User: How does a nanobody grip a surface where greasy side chains lie among charges and exposed loop backbone? My target is an MPN domain-containing protein.

Target: MAFTSTQAARDWLKLKMAGLEREEFIVLYLNQQNQLIAHETLFTGTINSTEVHPREVVKRALYFNAAAVIIAHNHPSGDPTPSQADKTITLRLMQALALVDIHLLDHLVVGGMEIVSFAERGWL

Starting nanobody: QVQLQESGGGLVQAGGSLRLSCAASAALSEFEVFGWYRQAPGKERAAAAAANSGGRTKAADSVKGRFTISRDNAKNTVYLQMNSLKPEDTAVYYCAAIYEDSSQGLYWGQGTQVTVSS

Predicted structure:
């Protein structure tokens, strides 16, 4: 899968996350050609700045030799509107990954069959 | 290689019903999730409905209550029942799936045209 904030990533995430009954935080690890290397669910349950650990995201991204990542999580309520906590953690992760030369390409919030993209909104 | 094949598209009058089929080349239990997507002329492809292996389903707000995704495991087939069709439902409909925990992305069918006349 060769993509950044493309339709392919969105289609995959909509389908992947459509059946989830709880919040999950997924990281897509991409190579220098923006091809998918791997994906992982790193955190589950309530997603906020104190529960998402940048150290773990950086550690896993380095393990896969990722050049870039896309992060995603779902709102089981069906409302894809990002919370303030979502915005805060996105900035923290972007800064942490940038220190090790890994590009955070997007944060996608999935609610029902809809996605809100941080990159499309200009928040990244 | 996993293959998906849609059928059942066609021309139908507004208010009518149509059932799309998606035949899979492997047992449905080998897929994590199935979905139906559609692309109307001049628009981005959009997700319409999805079903996971546990039986949980979701539908987009624009089709909620009108479209129902279902499956027949014995026939390795996933269905999209479309009721109360409107001209704005005119689109090419694609079946898509995630096979096991594959990093290959989505498997896609070729698409089937649905045209709803007023």

Advisor: It must cover the nonpolar parts while giving polar groups partners. Initially, binder Y37, I98 and L106 lie against a target helix carrying D11, W12, L15 and K16, while CDR2 meets the target loop around G19. Numbering is sequential along each chain. All structures and binding effects here are computed, not measured.

User: Do R to K at position 56 and G to T at position 105 leave the target bound more firmly?

Advisor: Yes, more firmly in the prediction, and both enter the baseline. In CDR2, K56 keeps arginine's contact with target E21 but loses its hydrogen bond to G19. In CDR3, T105 rests against target M1, which glycine only grazed. Binder N52 and Y37 gain hydrogen bonds, so the benefit may be partly indirect.

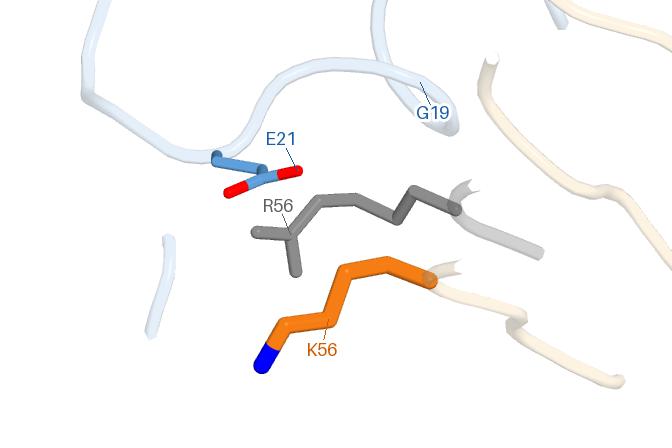
R to K at position 56, with the old side chain gray, the new orange, and target G19 and E21 blue. In every panel, a dashed line is a polar contact in that particular model; the discussion ignores those that don't recur across predictions.

User: Before I order V to K at position 33 with A to D at position 96, do they hurt binding?

Advisor: Yes, predicted binding suffers badly. K33 in CDR1 adds hydrogen bonds to the target backbone, but binder Y37 loses its packing against target D11 and L15. Both mutations put charge beside nonpolar L15, where shedding water is probably costly.

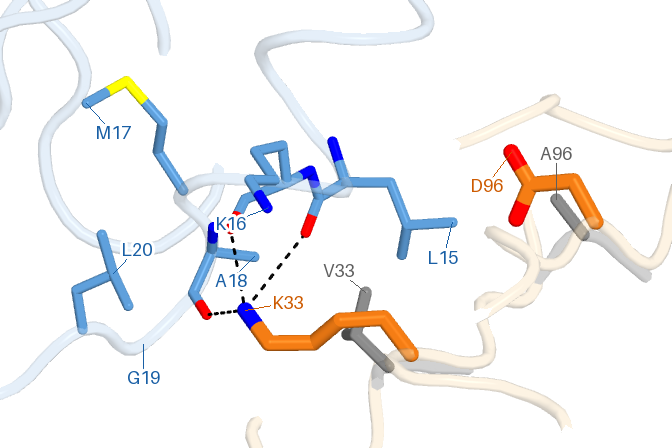
V to K at position 33 and A to D at position 96, beside target L15 through L20.

User: Might S to Y at position 103 with L to N at position 106 bind more poorly?

Advisor: Yes, much poorer binding is expected. In CDR3, Y103 reaches target H39, while N106 trades leucine's packing on target D11 for a backbone hydrogen bond. Binder Y37 also slips off D11, suggesting a looser fit against the helix.

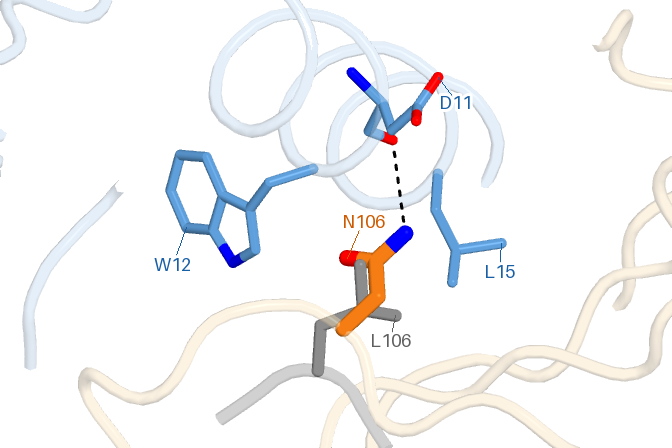
L to N at position 106, with target D11, W12 and L15.

User: Would E to F at position 32 with Y to S at position 99 tighten the hold?

Advisor: No, the modelled hold is about as firm, so the baseline stays. F32 in CDR1 gives up a salt bridge to target K16 but lies across K16, G19 and L20, which may compensate. Neither residue at binder position 99 makes lasting contact.

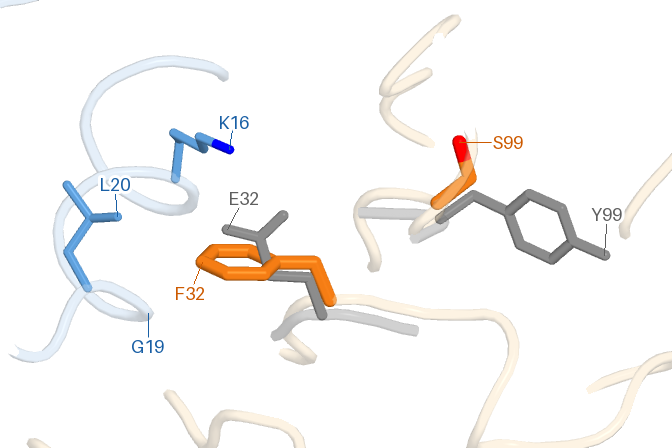
E to F at position 32 and Y to S at position 99, with target K16, G19 and L20.

User: Is there harm in N to T at position 52 with Q to G at position 104?

Advisor: Yes, predicted binding drops sharply. T52 in CDR2 loses asparagine's hydrogen bonds to target G19 and E21. G104 in CDR3 keeps a backbone bond to target W12 but has no side chain to cover W12 and H39 or bond with K16. Either loss could matter.

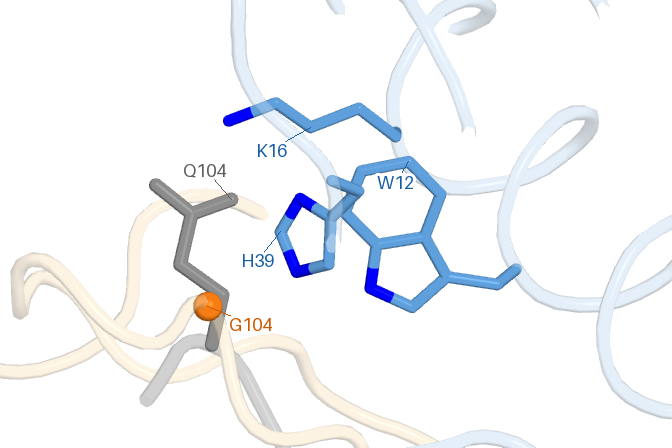
Q to G at position 104, with target W12, K16 and H39.

User: Should I expect weaker binding from N to G at position 52 with T to P at position 105?

Advisor: Yes, weaker binding is predicted. G52 lets go of target G19 and E21, and P105 leaves target M1. Neighbouring binder Q104 loses its hydrogen bonds to target W12 and K16, perhaps because proline constrains CDR3.

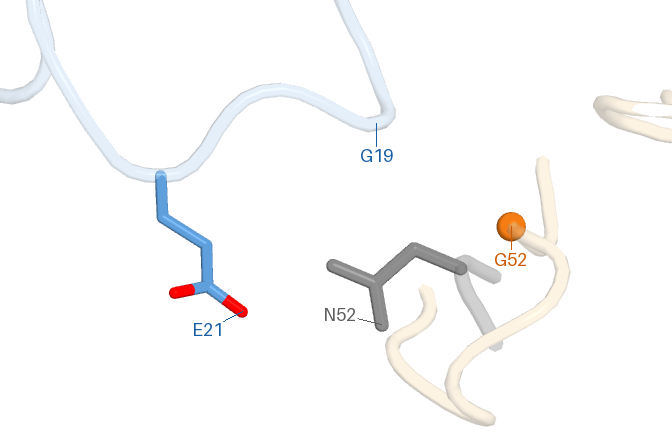
N to G at position 52, with target G19 and E21.

User: I'm curious whether I to M at position 98 with Q to V at position 104 binds more firmly.

Advisor: No, less firmly, as modelled. In CDR3, M98 touches the same helix residues as isoleucine. V104 exchanges glutamine's hydrogen bonds for added contact with target F3 and L36. Meanwhile binder Y37 loses target L15, and binder A50 loses target M113, so the new packing may come at the expense of the old.

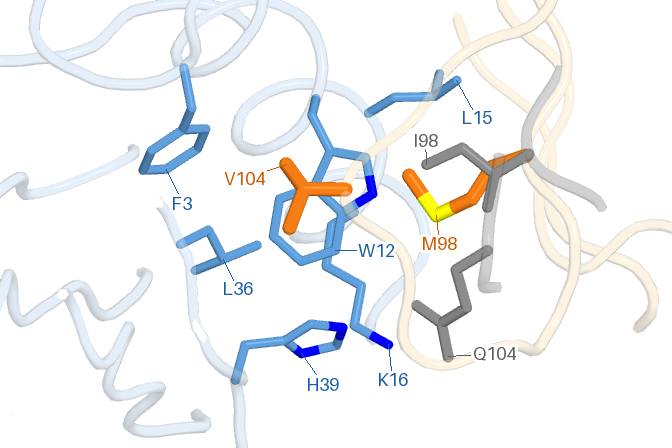
Q to V at position 104 and I to M at position 98 near target F3, W12, L15 and L36, with the old binder laid onto the new pose.

User: Would ordering S to N at position 103 with L to Q at position 106 cost me affinity?

Advisor: No, the prediction is essentially neutral, and the baseline stands. N103, like serine, only brushes the target. Q106 stays against target W12 and hydrogen-bonds to its backbone. Being longer than asparagine, glutamine may replace leucine better, though the two designs also differ at position 103.

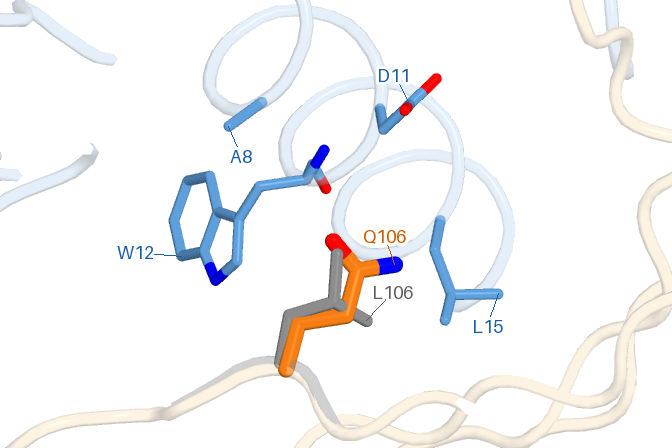
L to Q at position 106, with target A8, D11, W12 and L15.

User: Might G to N at position 54 with K to V at position 58 weaken binding?

Advisor: No, this design is expected to bind better and becomes the baseline. Both sit in CDR2, where position 54 still makes no steady contact. V58 loses lysine's hydrogen bond to target A18 but keeps the packing against A18, G112 and M113, a patch that plausibly suits a compact, uncharged side chain. Binder N52 now bonds to the A18 backbone instead. Neither mutation is tested alone.

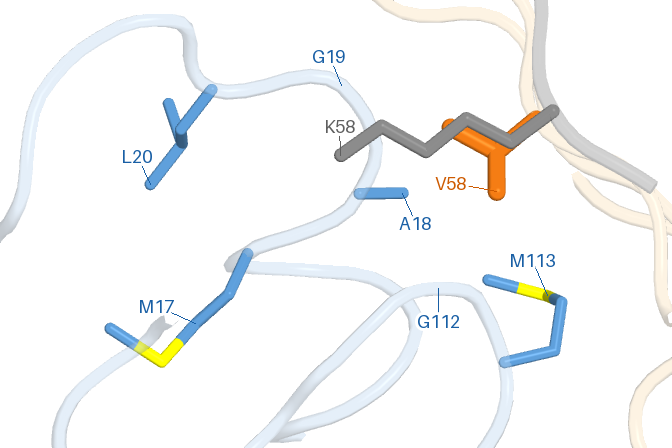
K to V at position 58, with target A18, G112 and M113.

User: Do F to P at position 34 and V to Y at position 58 give a firmer grip?

Advisor: No, a far weaker one is predicted, with no reliable placement of the binder and so no new contacts to read. F34 in CDR1 hardly touches the target, but proline could disturb the fold. Tyrosine might crowd the patch valine covers.

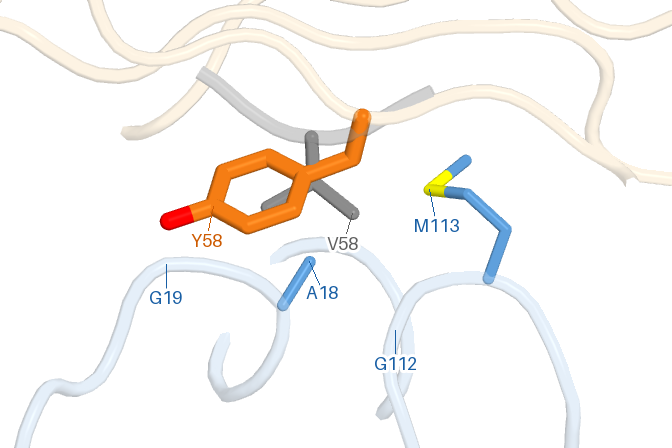
V to Y at position 58, with target A18, G19, G112 and M113.

User: Before I list E to G at position 32 with G to R at position 35, does binding suffer?

Advisor: Yes, severely in the prediction, which settles on no clear complex. Glycine cannot keep E32's salt bridge to target K16. G35, also in CDR1, lies just beside target L15, where a long, charged arginine may not fit.

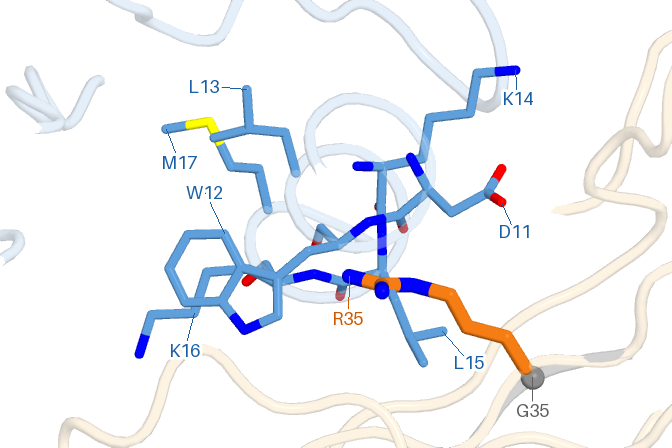
G to R at position 35, laid onto the earlier design's pose beside target D11 through M17.

User: Could N to L at position 52 with A to L at position 96 bind less well?

Advisor: Yes, far poorer binding is expected. L52 touches target G19, but its side chain cannot reproduce asparagine's hydrogen bonds to the A18 and G19 backbone. L96 in CDR3 meets target L15 more fully than alanine did, which either fails to compensate or adds crowding.

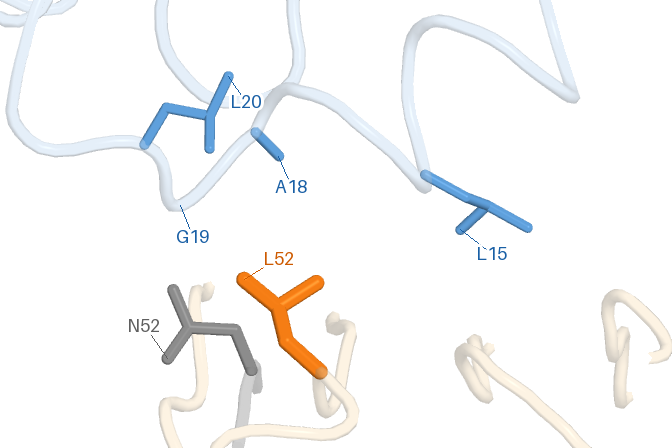
N to L at position 52, with target L15, A18, G19 and L20.

User: Is the target held more firmly with G to R at position 35 and N to S at position 52?

Advisor: No, far less firmly by prediction, and the binding arrangement is uncertain. Arginine may again crowd target L15, while serine may be too short to bridge target A18 and G19.

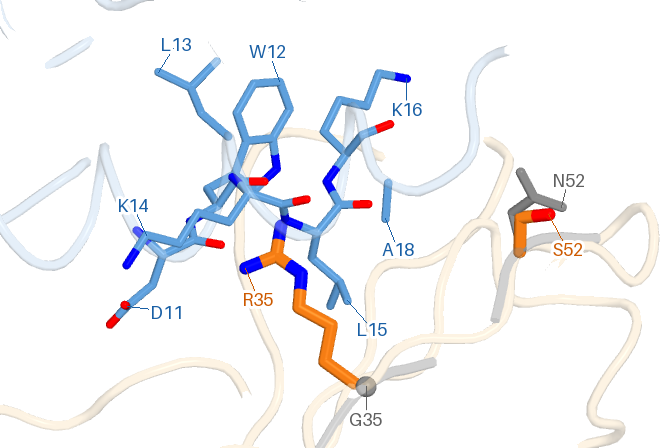
G to R at position 35 and N to S at position 52, laid onto the earlier design's pose near target L15 and A18.

User: Does it hurt to order V to T at position 58 with Q to I at position 104?

Advisor: No, computed binding is about level, so the baseline is kept. T58 trades packing on target A18 for a hydrogen bond to the G19 backbone, which binder N52 loses. I104 replaces glutamine's hydrogen bonds with packing against target F3, A9, W12 and L36. Binder D101 and S103 pick up target K16 and W12, possibly balancing the exchange.

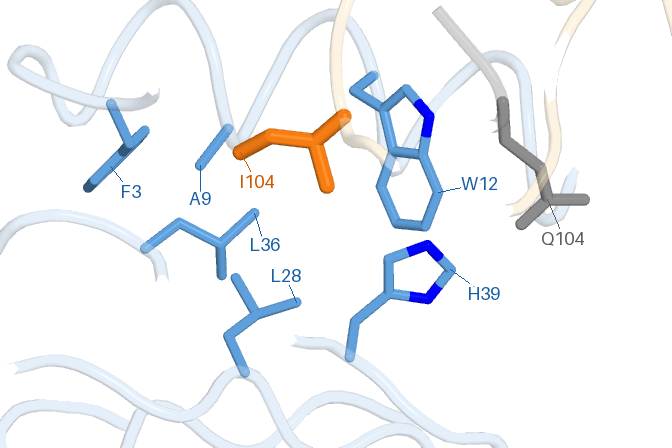
Q to I at position 104 near target F3, A9, W12 and L36, with the old binder laid onto the new pose.

User: Might G to R at position 35 with I to H at position 98 bind more poorly?

Advisor: Yes, much poorer binding is expected, and no dependable pose emerges. I98 covers target W12, L15 and K16, which the more polar histidine may do badly. However, every design containing R35 fares similarly, so histidine's share is unclear.

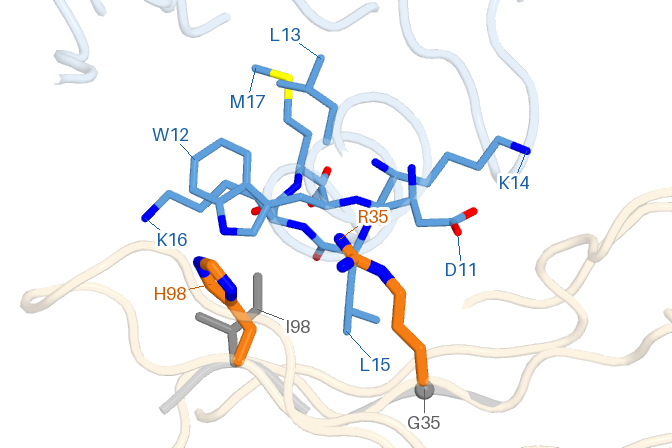
I to H at position 98 and G to R at position 35, laid onto the earlier design's pose near target W12, L15 and K16.

User: Which design comes out best?

Advisor: The one combining G to N at position 54, R to K at position 56, K to V at position 58 and G to T at position 105. It is predicted to bind far better than the start, with a confidently modelled interface.

Final nanobody: QVQLQESGGGLVQAGGSLRLSCAASAALSEFEVFGWYRQAPGKERAAAAAANSNGKTVAADSVKGRFTISRDNAKNTVYLQMNSLKPEDTAVYYCAAIYEDSSQTLYWGQGTQVTVSS

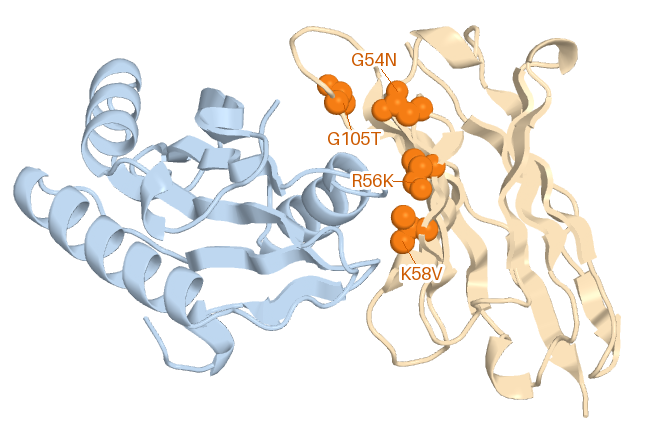
The final complex, with the target pale blue, the binder pale orange and the mutated side chains as orange spheres.

User: What does this target want from a binder?

Advisor: The predictions favor largely nonpolar cover for the target helix from binder V33, Y37, I98, L106 and W108, edged by salt bridges from binder R45 to target D11 and binder E32 to target K16. At the target's loops, they favor asparagine at binder position 52 for backbone hydrogen bonds, lysine at 56 beside target E21, and small side chains at 47, 50, 58 and 60 around target M113. Binder positions 32, 104 and 106 tolerate some replacements that preserve packing.

Because the mutations come in pairs, individual blame is inferred. Still, the predictions argue against replacing N52, putting charge at 33 or 96 or arginine at 35 beside target L15, introducing proline at 34 or 105, and making changes that pull Y37 off the helix.